# Recognizing an Arginine-Rich Face: A Minibinder Against a Response Regulator

The target is a response regulator, a member of a widespread family of bacterial signaling proteins. The binder is a 94-residue minibinder.

Target sequence: MLNQKVKILIVEDDPDMAELICDLVEAEGWIPLTAPSAEAAQERLQHETVQLVLIDHNLPGLSGRAFAQRLRAQTDVGIVMVTAAGSATDRVLGLEMAADDYVVKPFEPNELTARIKAVLRRTHPQLRHDRELEREQPSTALRLGEWAVDLGQRRAVCLADPTKTLTAAEFALLEILAETPNTPVSRAHILDRMGADSDRFVDRNVDVLVLRLRRKIEQNPDLPCHIQTRRGKGYVLHTDDAGSQP
Starting binder sequence: SPPSYSSPELAEIFEGVSAVAREEVAALGPGVLRFDTFNAAMNAADYDDAEAPALYERIKGLSLDERLAAVDAYPEFDADQKVHMKRFLEIVEQ

Predicted complex (target, then binder):
Amino acid sequence: MLNQKVKILIVEDDPDMAELICDLVEAEGWIPLTAPSAEAAQERLQHETVQLVLIDHNLPGLSGRAFAQRLRAQTDVGIVMVTAAGSATDRVLGLEMAADDYVVKPFEPNELTARIKAVLRRTHPQLRHDRELEREQPSTALRLGEWAVDLGQRRAVCLADPTKTLTAAEFALLEILAETPNTPVSRAHILDRMGADSDRFVDRNVDVLVLRLRRKIEQNPDLPCHIQTRRGKGYVLHTDDAGSQP
Amino acid sequence: SPPSYSSPELAEIFEGVSAVAREEVAALGPGVLRFDTFNAAMNAADYDDAEAPALYERIKGLSLDERLAAVDAYPEFDADQKVHMKRFLEIVEQ
């Protein structure tokens, strides 16, 4: 897709809110399209290709939730719901049924645009502006044995067994090591980084986390090749098939 | 040589590794010393992965008393490391 700008369809019946969102979308260099109802949005989508739809939850006629469900059944377009405070039940159901994310009104302008960008990264990774100059480069993809790790989306999948997962603490350790691949990270730095996380991990013993992570990702945990110890320096993640160290 | 942990820090680190050993004793029976669990104890003592195999091979077939003696004789461990490594090996035998 050569030089195609991102188009965002804004489904909002309040013209002042629609104008505000259009201004934010334009400020990011995206092309805003508007529709005052789900029915008008469906008509526009017959003639326009868009990368993301912002849907107000409370629309006249067909509700925003019902519209999002209809869109997901037909397309993989990015869907962000815009909802009022206190709509927690609708918000959860929207995410579980169709939407990729939500934004609560009133919102900070930077929050809206950040969530749009996050959804676009997941649904349209690295929008291709010039295909002759750019190959798909899964810069967030990291292969560690049987595991495919997406650091950008904070997701890890065991290709051999999809029921296997990393715990939040194990994934946090992997993220920290991956910040400086092939360069050791001290235990003190790892602990400091994990302590700054608002989730407050129950198991903060670095050596136990490494043992558990090795058992999951190393082909042979007795001879680790991805996560290695460096005496006096901490732990290192090797991101290329560097092999075991003697 | 690398800097040593303070005594309370080392104790906390070894408590975590010892909890793994207790889980393995419950699952596999006493006296079964897996290399990767032993290596985690070595890593807790700030030794790299290349250093664990030689000590493990020396002790894996030994009785508890012989394992404890081997730890006492290991010149690389300081006094605190010896205390905690021996405690770890005692837990493996429970």

The site combines target helices (R187, L191, V206, D207, V208, L211, R214, R215), strands (Q228, T229, R230, K233, Y235) and loops (R204, N205, P221, D222, P224, R231, G232). It is rich in arginine, with a small greasy patch around V208 and L211. The starting binder set acids against the arginines: E24 and D36 met R215, D49 met R214, and E51 and E76 met R231. Its V20 and A40 covered the greasy patch.

All structures and outcomes below were computed; none was measured. Each trial was compared with the current lead, the best design up to that point.

## 1. Trial 1: E24→Q/A40→L/E76→V

This trial made three replacements: E24→Q in helix 1, A40→L in helix 2 and E76→V in a loop. The variant is expected to be a weaker binder, so the starting design remained the current lead. Binder E24 had formed a salt bridge with target R215, and Q24 made no lasting contact. E76 had paired with target R231, which V76 only grazed. L40 did gain contact, reaching target D207 and V208 as well as L211. The loss of two acids facing arginines may outweigh that gain, but the trial cannot separate the three effects.

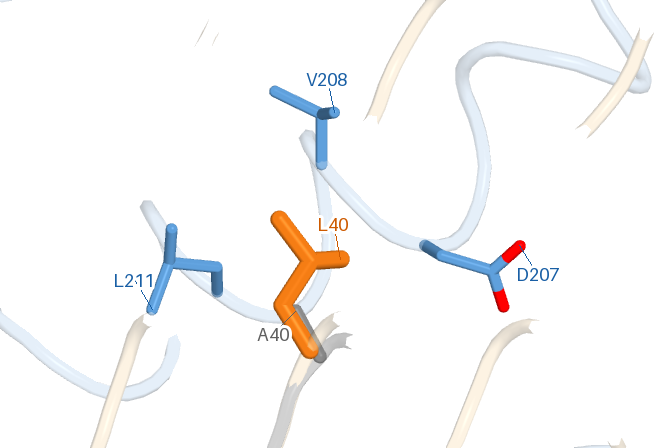
A40→L in the binder, old side chain gray and new one orange, with target residues D207, V208 and L211 in blue. Each close-up shows one of several predicted models, with close polar atoms joined by dashes; the text goes by what most predictions agree on, which may be fewer bonds.

## 2. Trial 2: Y47→W

The replacement was Y47→W, in a binder loop. Predicted affinity was essentially unchanged, and the current lead was kept. Tyrosine had lain against target R231, and tryptophan did the same. Elsewhere, binder Y5 lost its hydrogen bond to target R187, and the backbone of I13 lost one to N205. One aromatic ring seems able to stand in for another here, though extra size brought no clear benefit.

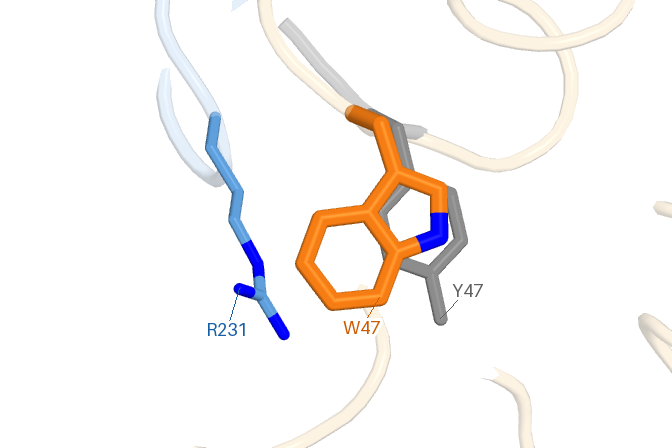
Y47→W in the binder, with target residue R231.

## 3. Trial 3: N43→F

Here helix 2 of the binder received N43→F. The variant is predicted to bind far more weakly, and the current lead stood. N43 had been a hub: its side chain hydrogen-bonded to target R214 and T229 and touched Y235, while its backbone bonded to R187. With F43 the model gave no trustworthy pose, so no new contacts can be described. A likely reason is that phenylalanine cannot replace the amide's hydrogen bonds.

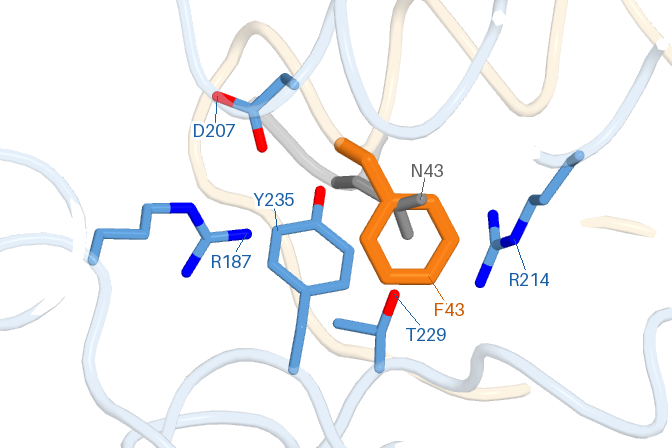
N43→F, laid onto the earlier design's pose, with target residues R187, D207, R214, T229 and Y235.

## 4. Trial 4: D36→Q

The replacement was D36→Q, in helix 2 of the binder. It came out far behind in the prediction, leaving the current lead in place. D36 had formed a salt bridge with target R215, rested against L211 and P221, and made a backbone hydrogen bond to D222, despite having its own charge near that acid. Q36 yielded no reliable pose. Glutamine is polar but uncharged, so the lost ion pair with R215 is a plausible cause.

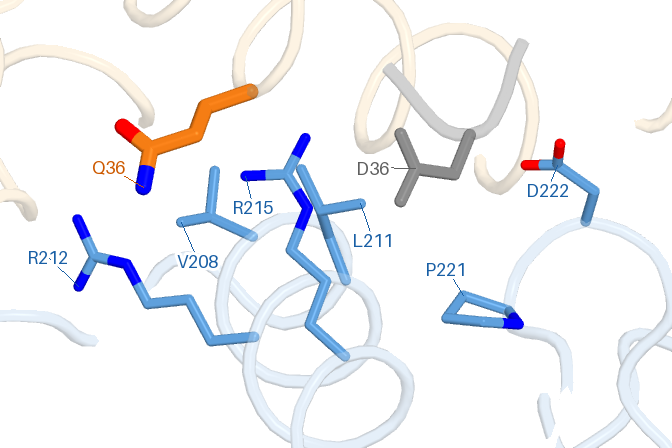
D36→Q, laid onto the earlier design's pose, with target residues V208, L211, R212, R215, P221 and D222.

## 5. Trial 5: N39→E

N39→E placed an acid in helix 2 of the binder. The result is a poorer predicted binder, and the current lead was retained. N39 had made only slight contact with target R214, whereas E39 formed a salt bridge with it. Yet the whole pose shifted: binder Y5 lost its contacts with target R187, and N43 lost its hydrogen bond to R214. The new ion pair probably did not repay those losses.

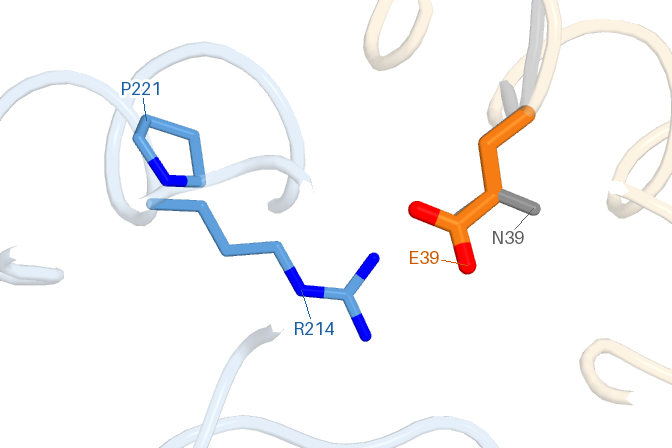
N39→E in the binder, with target residues R214 and P221.

## 6. Trial 6: D49→G

At the start of helix 3 in the binder, D49→G removed a side chain. Binding is predicted to diminish greatly, so the current lead did not change. D49 had paired with target R214 and hydrogen-bonded to T229, both to its side chain and to its backbone. G49 left the model without a dependable pose. Glycine has no side chain with which to make any of these contacts, which probably explains the drop.

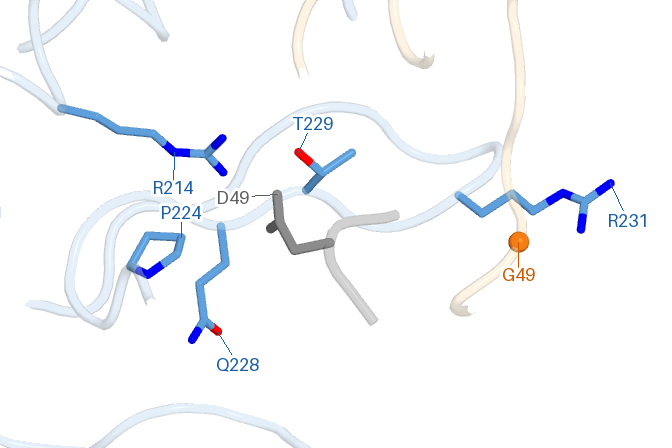
D49→G, laid onto the earlier design's pose, with target residues R214, P224, Q228, T229 and R231.

## 7. Trial 7: D36→P

This trial returned to helix 2 of the binder with D36→P. Predicted affinity fell steeply, and the current lead was unaltered. The aspartate's salt bridge with target R215 and its contacts with L211, P221 and D222 were again at stake, and P36 gave no convincing pose. Like glutamine, proline carries no negative charge for R215, an inference that fits both replacements tried here.

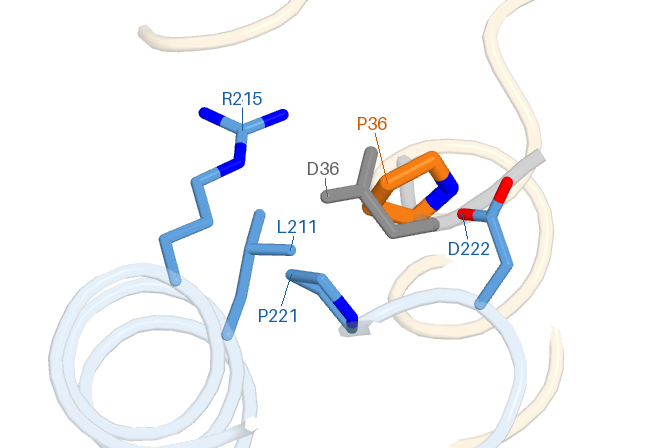
D36→P, laid onto the earlier design's pose, with target residues L211, R215, P221 and D222.

## 8. Trial 8: E76→I

The loop replacement E76→I was tested alone. It is expected to be a much weaker binder, and the current lead held. E76 had formed a salt bridge with target R231; for I76 the model offered no credible pose. A greasy side chain cannot neutralize an arginine, which may be why isoleucine failed to substitute.

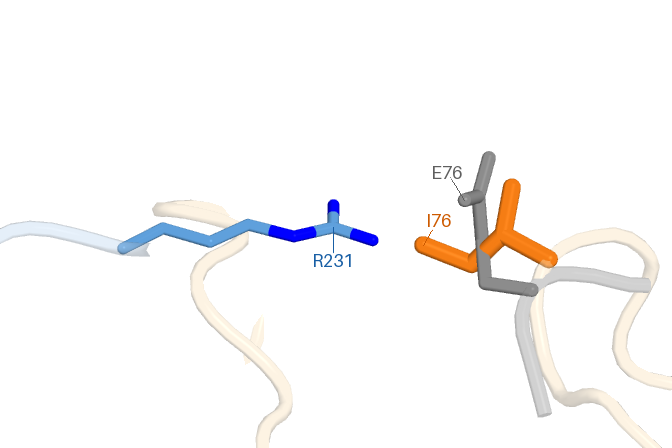
E76→I, laid onto the earlier design's pose, with target residue R231.

## 9. Trial 9: Y47→F

Y47→F took a hydroxyl group off the binder's loop tyrosine. The variant comes out ahead in the prediction and became the current lead. Both side chains lay against target R231, so the listed contacts do not explain the gain. They do suggest that the ring, rather than the hydroxyl, matters at this position.

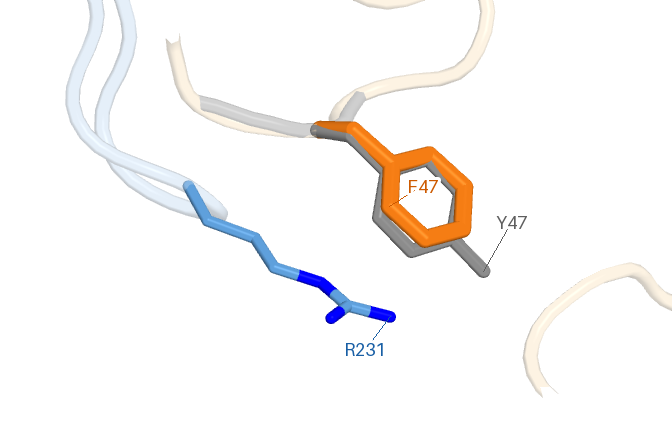
Y47→F in the binder, with target residue R231.

## 10. Trial 10: I13→F

The replacement was I13→F, in helix 1 of the binder. It is a better predicted binder and was carried forward as the current lead. I13 had offered only a backbone hydrogen bond to target N205. That bond disappeared, while the ring of F13 settled against target R187. Contact between an aromatic ring and an arginine is often favorable, and may account for the improvement.

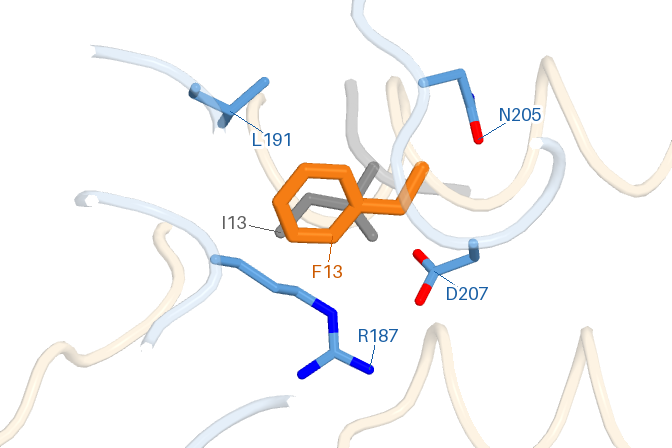
I13→F in the binder, with target residues R187, L191, N205 and D207.

## 11. Trial 11: E24→K

E24→K reversed a charge in helix 1 of the binder. Binding is predicted to be far weaker, and the current lead stayed. E24 had held target R215 in a salt bridge, but no confident placement emerged for K24. Lysine would put positive charge near an arginine, so repulsion is a reasonable explanation.

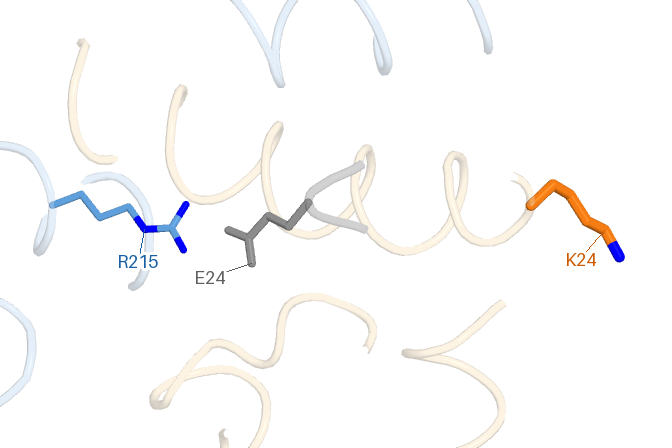
E24→K, laid onto the earlier design's pose, with target residue R215.

## 12. Trial 12: N39→K

Helix 2 of the binder was changed again, this time by N39→K. The variant falls behind in the prediction, and the current lead was not replaced. N39 had hardly touched target R214. K39 gained hydrogen bonds to the backbone of target P221 and D222 and lay against D222, and binder E12 gained a backbone hydrogen bond to N205. However, K39 also sat close to R214, and this clash of like charges may have cost more than the new contacts gave.

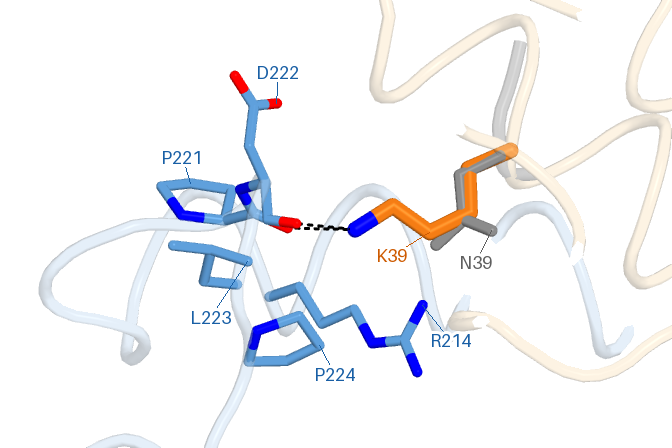
N39→K in the binder, with target residues R214, P221, D222, L223 and P224.

## 13. Trial 13: F13→Q/S18→M/P53→G

Three replacements came together: F13→Q and S18→M in helix 1, and P53→G in helix 3. The combination is predicted to boost binding, and it became the current lead. F13 had rested on target R187. Q13 instead hydrogen-bonded through its side chain to the backbone of target V206 and D207, and through its own backbone to N205. Binder Y5 gained contact with L191 and a hydrogen bond to D207, while D48 lost its contacts with R230 and R231. Neither position 18 nor 53 touched the target steadily before or after. The new polar contacts may help, but the gain cannot be assigned to any single replacement.

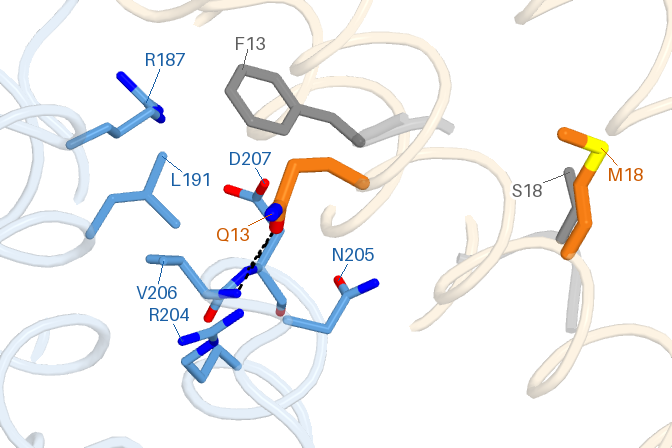
F13→Q and S18→M in the binder, with target residues R187, L191, R204, N205, V206 and D207.

## 14. Trial 14: E76→D

E76→D shortened an acid in the binder's loop. The prediction showed no meaningful difference, so the current lead kept its glutamate. D76 preserved the salt bridge with target R231 and also rested against it. Retaining the negative charge probably explains why so little changed.

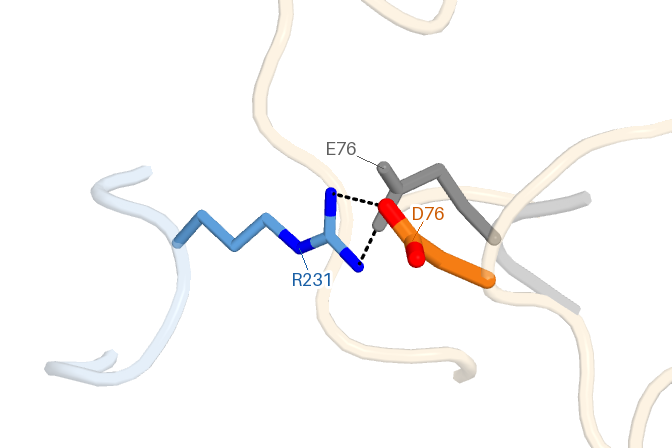
E76→D in the binder, with target residue R231.

## 15. Trial 15: Y5→D/D48→H/D49→S

This trial combined Y5→D and D48→H in binder loops with D49→S in helix 3. The variant is a far poorer predicted binder, and the current lead survived. Y5 had touched target R187, L191 and D207, with a hydrogen bond to D207; D48 had touched T229; D49 had bound R214 and T229. None of the three new residues could be placed with confidence. Losing the charge of D49 may have contributed, but the shares of the three are unresolved.

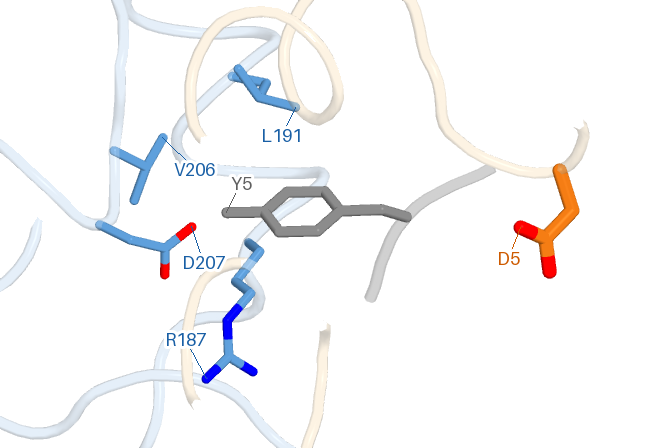
Y5→D, laid onto the earlier design's pose, with target residues R187, L191, V206 and D207.

## The final design

The best design overall was the one from trial 13, carrying I13→Q, S18→M, Y47→F and P53→G relative to the start. It is predicted to bind far more strongly than the starting design, with a confidently modeled interface.

Final binder sequence: SPPSYSSPELAEQFEGVMAVAREEVAALGPGVLRFDTFNAAMNAADFDDAEAGALYERIKGLSLDERLAAVDAYPEFDADQKVHMKRFLEIVEQ

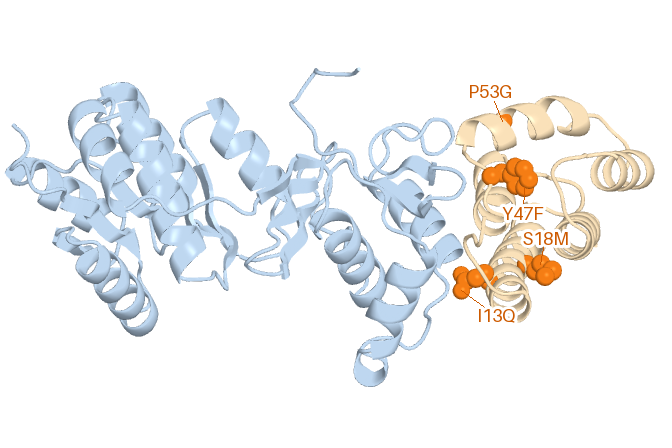
The whole final complex, target pale blue and binder pale orange, with the side chains that differ from the start as orange spheres.

## What this target wants from a binder

The predictions favor acids placed against the target's arginines. D36 and E24 serve R215, D49 serves R214, and E76 serves R231. At position 36, both uncharged replacements were far worse. At 76, aspartate matched glutamate while isoleucine failed; at 24, lysine failed. Extra charge is not automatically useful, however: at position 39, both glutamate and lysine lost to asparagine.

Position 43 favors asparagine, whose amide reaches R214 and T229; phenylalanine is best avoided there. Position 47 favors an aromatic ring against R231, with phenylalanine ahead of tyrosine. At position 13, phenylalanine improved on isoleucine, and a set containing glutamine improved further, though glutamine's own share is unproven. Y5 appears useful beside R187, L191 and D207, but was replaced only alongside other residues. The greasy patch at V208 and L211 accepts V20 and A40; whether a larger side chain at 40 would help remains open.